User: The target is a response regulatory domain-containing protein from Candidatus Thermoplasmatota.

Target sequence: MDKRIMVVDDDPDILIAIRKIFEIEGFEVFTVDSGMDCIKELERGFKGIILMDIMMPFMDGWDTIEEILKRGLNKNVVISIITANGSPDNEKMKGLQSLIFDYIIKPFDIDQLISNVKDMIAM

Starting nanobody, numbered sequentially: EVQLVESGGGLVQPGGSLRLSCAASGVTSSNNIMGWFRQAPGKGREFVATHFGGRYSSRTNYADSVKGRFTISRDNAGNSVYLQMNSLRAEDTAVYYCLFLAIDTSYGLRAYEYWGQGTQVTVSS

This is the structural model for those sequences.
Amino acid sequence: MDKRIMVVDDDPDILIAIRKIFEIEGFEVFTVDSGMDCIKELERGFKGIILMDIMMPFMDGWDTIEEILKRGLNKNVVISIITANGSPDNEKMKGLQSLIFDYIIKPFDIDQLISNVKDMIAM
Amino acid sequence: EVQLVESGGGLVQPGGSLRLSCAASGVTSSNNIMGWFRQAPGKGREFVATHFGGRYSSRTNYADSVKGRFTISRDNAGNSVYLQMNSLRAEDTAVYYCLFLAIDTSYGLRAYEYWGQGTQVTVSS
């Protein structure tokens, strides 16, 4: 898979930091601050890795993943979820589990973050 | 506050070798990426090599133009990074800048860039 990553998170500090980290790792980095902008990039032809924050206003990360599936936009992407909770016991998630490569727990472990992205590229 | 001291630049003949060093002080966490960028006259700053030293893993990355000739390494404490430059060519002539990317996970995720003042490498007959 090409070294291309989209980060979907409403926290501008996270977007800036991920860009800095992964640009020097050789990635083409896309940052969006909403689920709707994520959908727009997918409709424009984005292919690659998505790091999807759950807690976003208006359209949370689960709503966004659900919409990706509904529109058939999930075929050229690998998605990992960013969450503050290590125990996602959510009925919505049960219907979406097969779409999720892995879970990245805040606060970030940088070793884990980079390792997860490397594993996603290898898909 | 991270401060960077670069050394090891100089004049060398084509085919020669140099070893650049960058020592970081003021480091308060182990989460960082260190590396080297270079800037030739009239050009933008370009990536050369990076080293990430994580708690459980480490990674190096190289620009295609230097693979097989340059090697990045870090000391055991992780506060100094080195660039061994072998088989130097005229096109390697540039000011080489040390990068320290400090990664802070205390408040989500933040990254802070620190740059050295640069060390001149000149490859000439």

All structures and binding effects discussed here are computed predictions, not measurements.

In the binder's CDR3, Leu109 packs against target Ala17, Ile18, Ile21 and Phe108. What does leucine 109 to phenylalanine do?

Advisor: The calculation strongly disfavors it against the baseline, meaning the best design so far, which is replaced only when a mutant is favored. No reliable binding pose emerges. The ring probably fits this hydrophobic patch less well than leucine.

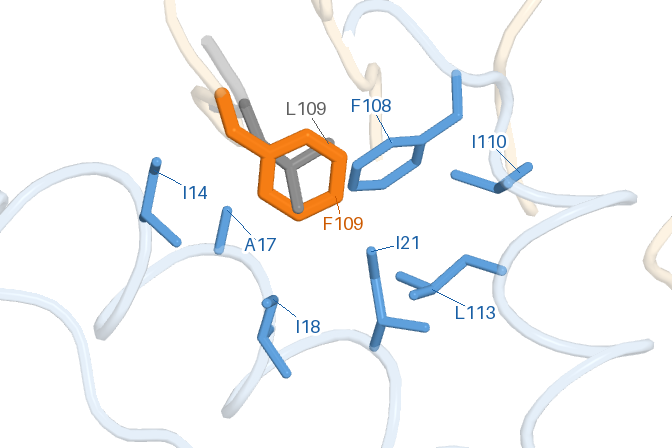
Leucine 109 to phenylalanine near target Ala17, Ile18, Ile21 and Phe108, with the old side chain gray, the new one orange and target residues blue. Throughout, dashed lines are the polar contacts of just the one model drawn; only those that persist from model to model count as bonds in the text.

User: Thr105 in CDR3 rests on target Phe108. What about threonine 105 to glutamine?

Advisor: The calculation is indifferent. Glutamine hydrogen-bonds to the backbone of target Phe108 and Ile110 and packs against Asp109 and Ile110, perhaps only offsetting the packing it gives up.

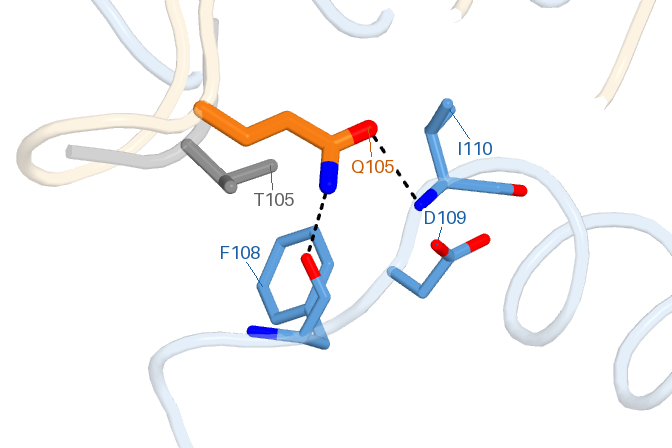
Threonine 105 to glutamine beside target Phe108, Asp109 and Ile110.

User: Gly54 in CDR2 grazes target Asp111. How does glycine 54 to aspartate fare?

Advisor: It is disfavored. The aspartate finds no stable partner, and contacts shift elsewhere, with binder Asn31 leaving target Ile110. Repulsion from the target's Asp111 may contribute.

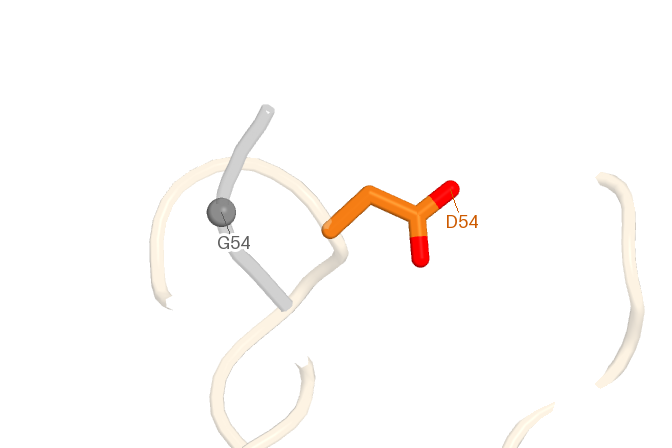
Glycine 54 to aspartate, with the old binder overlaid on the new pose and no target residue near enough to draw.

User: Nearby, binder Tyr56 makes a backbone hydrogen bond to target Asp111. And tyrosine 56 to valine?

Advisor: The prediction hardly moves. Valine packs against that aspartate instead. Binder Arg55 gains a salt bridge to target Asp109, while binder Asn61 loses its hydrogen bond to target Glu25. The ring seems dispensable.

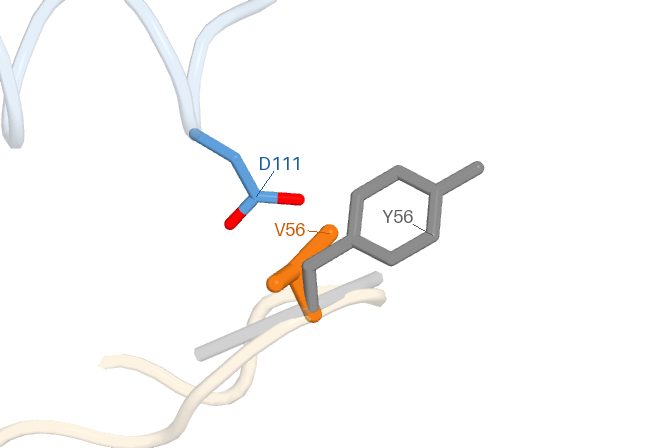
Tyrosine 56 to valine beside target Asp111.

User: What of leucine 99 to methionine, where CDR3 touches target Ile24?

Advisor: This mutant is neither favored nor disfavored. Methionine keeps the contact, so either hydrophobic side chain apparently serves.

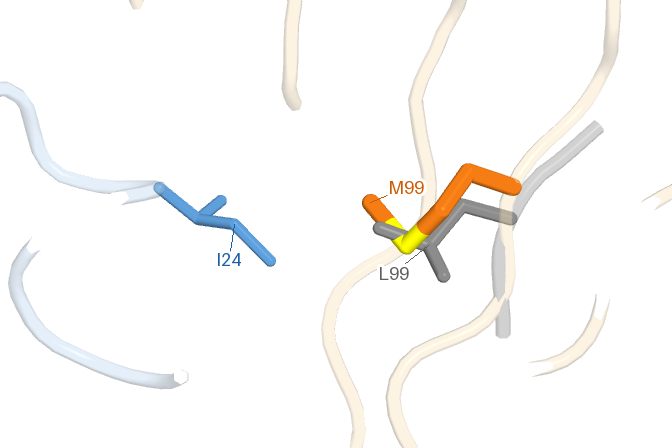
Leucine 99 to methionine against target Ile24.

User: One mutant combines arginine 55 to serine, serine 106 to threonine, arginine 110 to lysine and glutamate 113 to aspartate. Beforehand, Arg55 has a backbone hydrogen bond to target Asp111, and Ser106 has no lasting contact. Arg110 forms a salt bridge with target Asp13, and Glu113 packs against target Lys20. What happens?

Advisor: The calculation favors the combination, which becomes the baseline. Binder Ser55 and Thr106 make no stable contacts, Lys110 keeps the bridge to target Asp13, and Asp113 forms one with target Lys20. That new charge pair may help, but no single substitution can be credited.

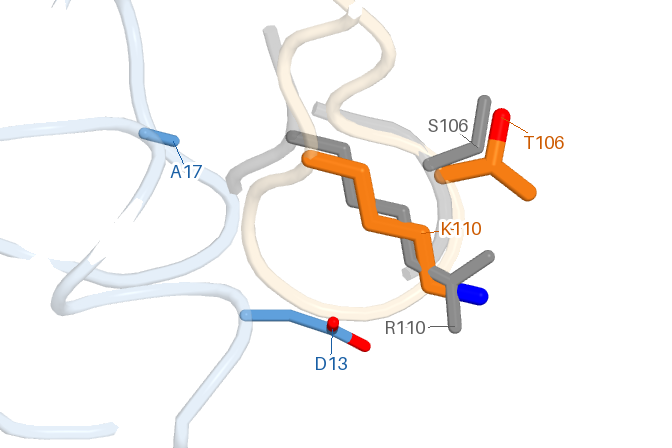
Arginine 110 to lysine and serine 106 to threonine, with target Asp13 and Ala17.

User: Ile103 in CDR3 lies against target Ile21 and Ile110. How about isoleucine 103 to phenylalanine?

Advisor: Phenylalanine is favored and carried forward. It keeps both contacts and reaches target Ala17, probably filling the hydrophobic space between the helices better. Binder Leu109 also gains a backbone hydrogen bond with target Ile14, although binder Ala111 loses its bond to target Lys20.

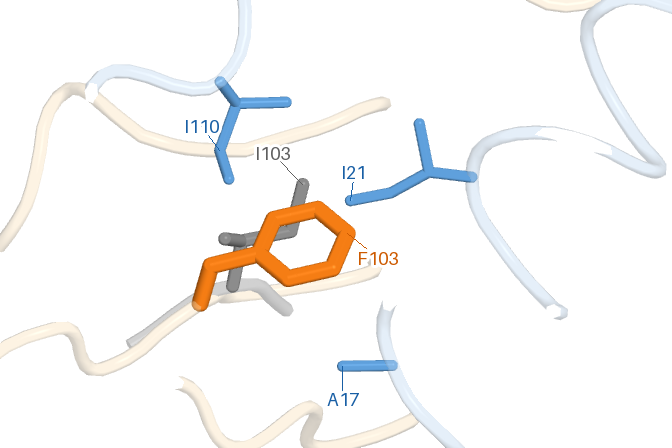
Isoleucine 103 to phenylalanine among target Ala17, Ile21 and Ile110.

User: Binder Asp113 now pairs with target Lys20. What if it reverts, aspartate 113 to glutamate?

Advisor: The calculation sees essentially no difference, so aspartate stays. Glutamate makes the same salt bridge here, suggesting that charge matters more than length.

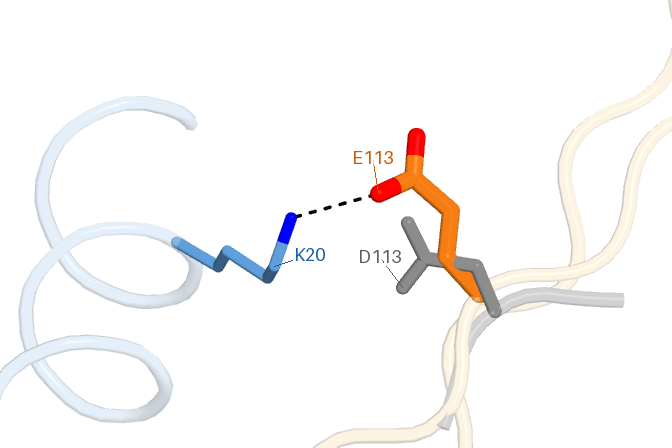
Aspartate 113 to glutamate beside target Lys20.

User: And aspartate 113 to isoleucine, facing that same lysine?

Advisor: That is heavily disfavored, with no dependable pose. Isoleucine cannot pair with the lysine's charge, a likely cause.

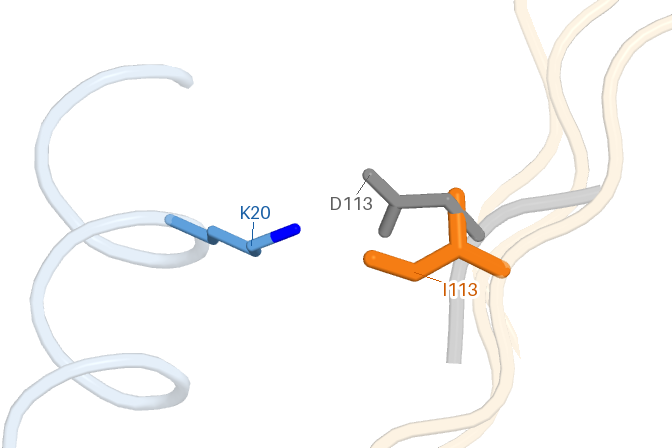
Aspartate 113 to isoleucine near target Lys20, with the mutant overlaid on the earlier design's pose.

User: Gly108 in CDR3 brushes target Ile14 and Phe108. What does glycine 108 to isoleucine give?

Advisor: A mutant the calculation strongly disfavors and cannot place confidently. There may be no room for a branched side chain, or the loop may need glycine's backbone flexibility.

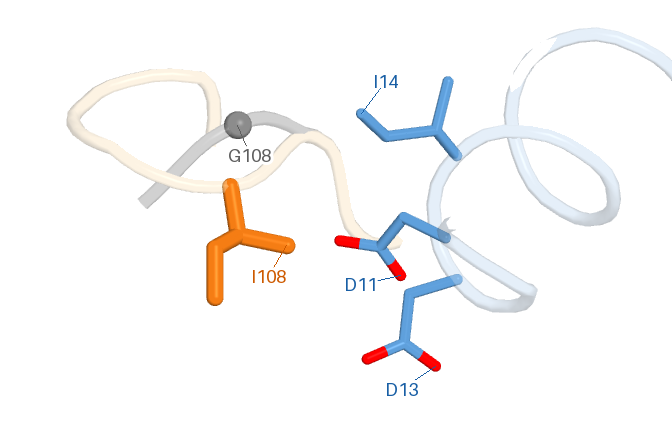
Glycine 108 to isoleucine near target Asp11, Asp13 and Ile14.

User: Ala111 in CDR3 sits against target Ala17 and Lys20. How does alanine 111 to glycine compare?

Advisor: It is disfavored by a wide margin. Glycine scarcely reaches either residue, and new backbone hydrogen bonds from CDR2 to target Asp111 do not compensate. Alanine's methyl probably seats the loop on the helix and steadies it.

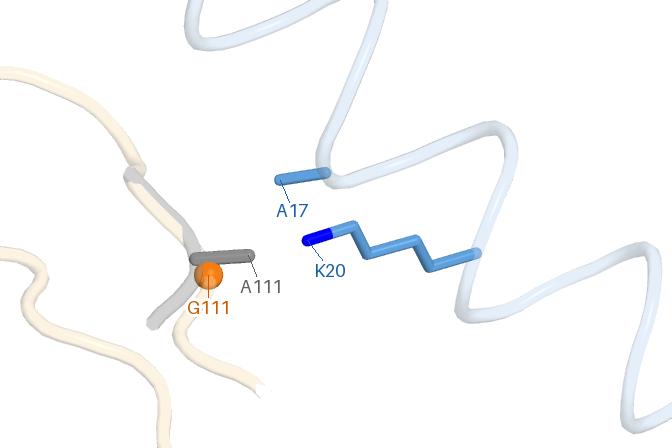
Alanine 111 to glycine beside target Ala17 and Lys20.

User: Consider arginine 59 to threonine, leucine 101 to phenylalanine, threonine 105 to serine and aspartate 113 to tyrosine together. Arg59 in CDR2 forms a salt bridge with target Asp111, packs on Ile114 and hydrogen-bonds to Ser115, close to the like-charged Lys118. Leu101 and Asp113 contact target Lys20, and Thr105 touches target Phe108. What is predicted?

Advisor: The set is strongly disfavored, and no trustworthy pose results. Removing both salt bridges is a plausible cause, consistent with the isoleucine mutant at 113, but the individual effects cannot be separated.

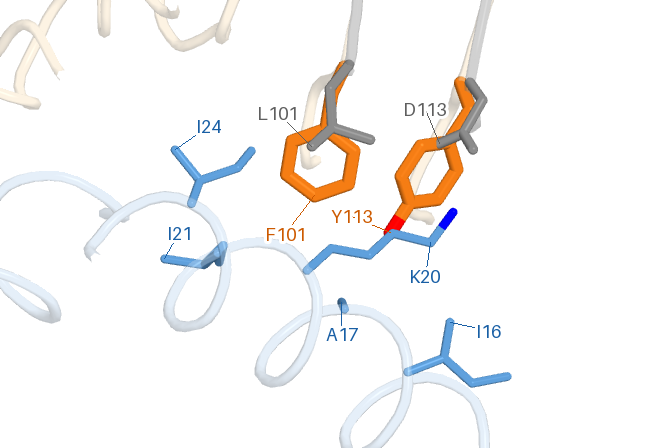
Aspartate 113 to tyrosine and leucine 101 to phenylalanine near target Ala17, Lys20, Ile21 and Ile24, overlaid on the earlier design's pose.

User: Phe52 in CDR2 packs against target Ile110 and Asp111. What about phenylalanine 52 to valine?

Advisor: The calculation favors valine, making this the new baseline. It touches target Asp111 and Ile114, while binder Asn31 gains hydrogen bonds to the backbone of target Phe108 and Ile110. The smaller side chain may let CDR1 settle closer.

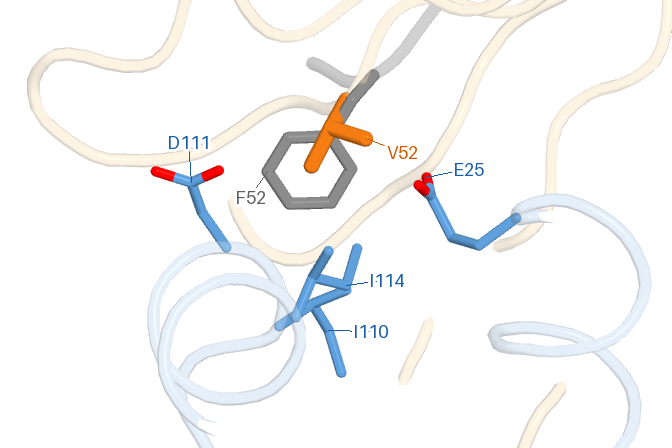
Phenylalanine 52 to valine with target Glu25, Ile110, Asp111 and Ile114.

User: Binder Phe103 spans target Ala17, Ile21 and Ile110. What does phenylalanine 103 to isoleucine do in this setting?

Advisor: The reversal is sharply disfavored. Isoleucine loses target Ala17, and extra packing by binder Leu101 and Leu109 does not make up for it. This supports the idea that the ring fills the space better.

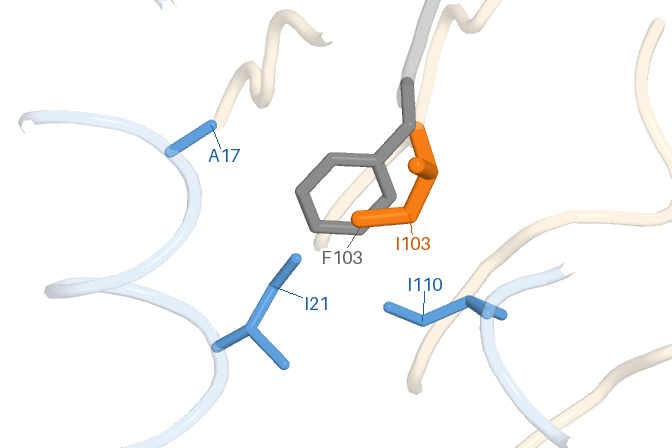
Phenylalanine 103 to isoleucine among target Ala17, Ile21 and Ile110.

User: And phenylalanine 103 to tyrosine, at the same site?

Advisor: Tyrosine is disfavored too, though less severely. It touches the same residues as phenylalanine, so the contacts do not explain the drop. Its hydroxyl may be costly to bury without a partner.

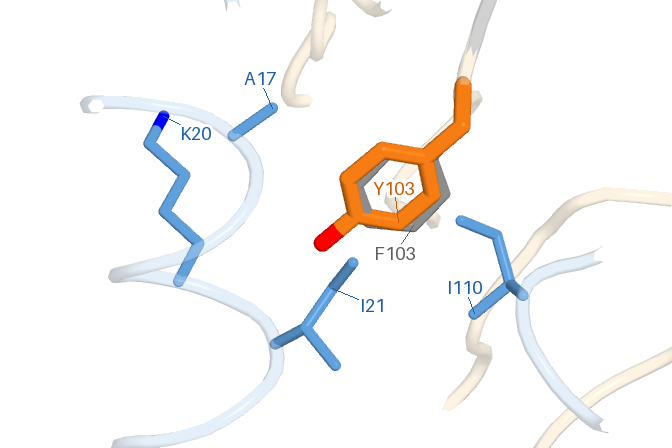
Phenylalanine 103 to tyrosine with target Ala17, Lys20, Ile21 and Ile110.

User: Binder Leu109 now packs on target Ala17, Phe108 and Ile110, with a backbone hydrogen bond to Ile14. How does leucine 109 to phenylalanine fare on this baseline?

Advisor: Again the calculation disfavors it, but less than before, and it yields a pose. The ring adds target Ile21, yet the backbone bond disappears and binder Thr105 shifts from target Phe108 to Pro107. The extra bulk probably displaces the loop.

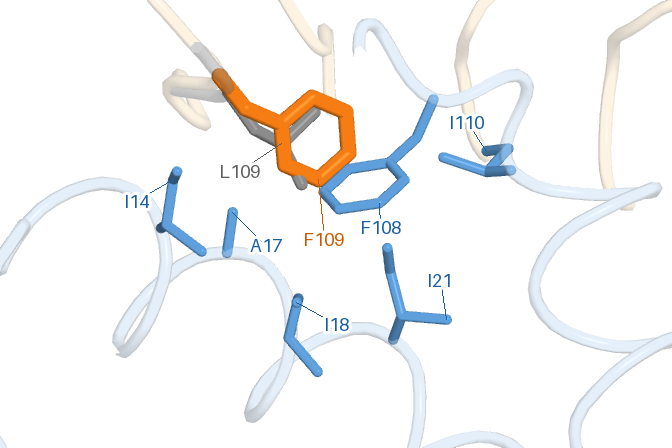
Leucine 109 to phenylalanine among target Ile14, Ala17, Ile21, Phe108 and Ile110.

User: What about leucine 109 to arginine, starting from those same contacts?

Advisor: Arginine is strongly disfavored, leaving no credible pose. Despite target aspartates nearby, it would probably push a long, charged side chain into a hydrophobic patch.

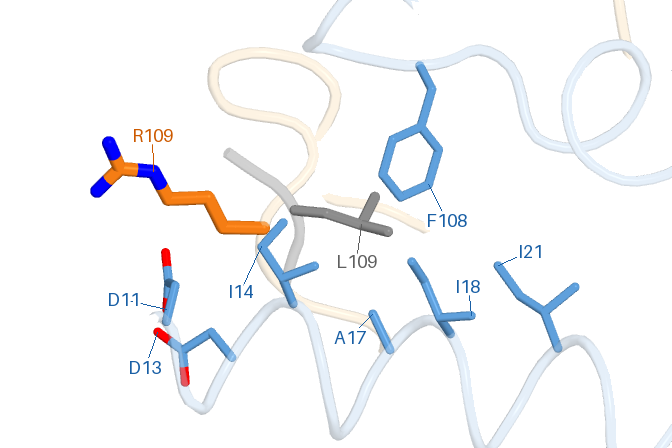
Leucine 109 to arginine near target Asp11, Asp13, Ile14, Ala17 and Phe108.

User: Asn31 in CDR1 touches target Ile110 and hydrogen-bonds to the backbone there and at Phe108. What does asparagine 31 to leucine do?

Advisor: The calculation disfavors it heavily. Leucine keeps the packing but loses the hydrogen bonds. Since the two are similar in size, the polar amide is probably what counts.

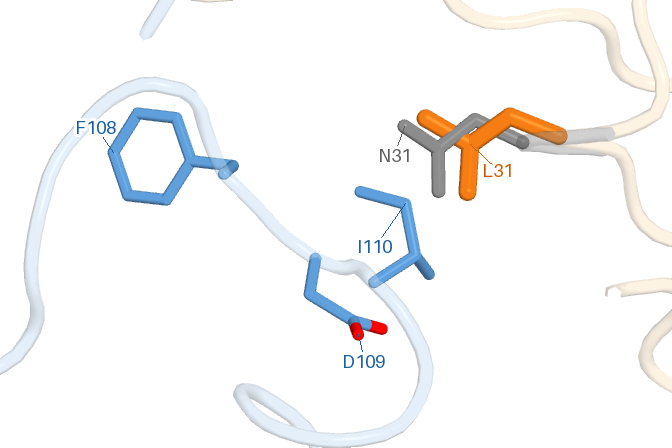
Asparagine 31 to leucine beside target Phe108, Asp109 and Ile110.

User: Which design is best overall, and what does this target want?

Advisor: The best is the baseline carrying Val52, Ser55, Phe103, Thr106, Lys110 and Asp113. The calculation strongly favors it over the start and models its interface confidently.

Final sequence: EVQLVESGGGLVQPGGSLRLSCAASGVTSSNNIMGWFRQAPGKGREFVATHVGGSYSSRTNYADSVKGRFTISRDNAGNSVYLQMNSLRAEDTAVYYCLFLAFDTTYGLKAYDYWGQGTQVTVSS

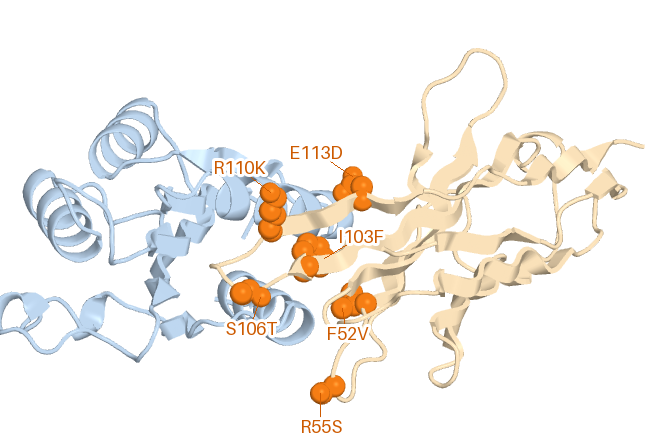
The final complex, with the target pale blue, the binder pale orange and side chains that differ from the start as orange spheres.

The predictions favor a closely fitted, nonpolar CDR3 against the target's Ala17, Ile21, Phe108 and Ile110. That means phenylalanine at binder position 103, leucine at 109 and alanine at 111, with glycine kept at 108. In CDR2, valine is preferred to phenylalanine at 52, beside target Asp111 and Ile114.

Around this core, they favor asparagine at binder 31 to hydrogen-bond with the target backbone, and either acidic residue at 113 to pair with target Lys20. Binder Arg59 and Lys110 place positive charges by target Asp111 and Asp13, though neither is tested alone. Binder positions 56, 99 and 105 tolerate the single substitutions tried.

The predictions argue against added bulk at binder 108 or 109, positive charge at 109, isoleucine or tyrosine at 103, glycine at 111 and aspartate at 54. They also disfavor hydrophobic replacements for the polar side chains at 31 and 113.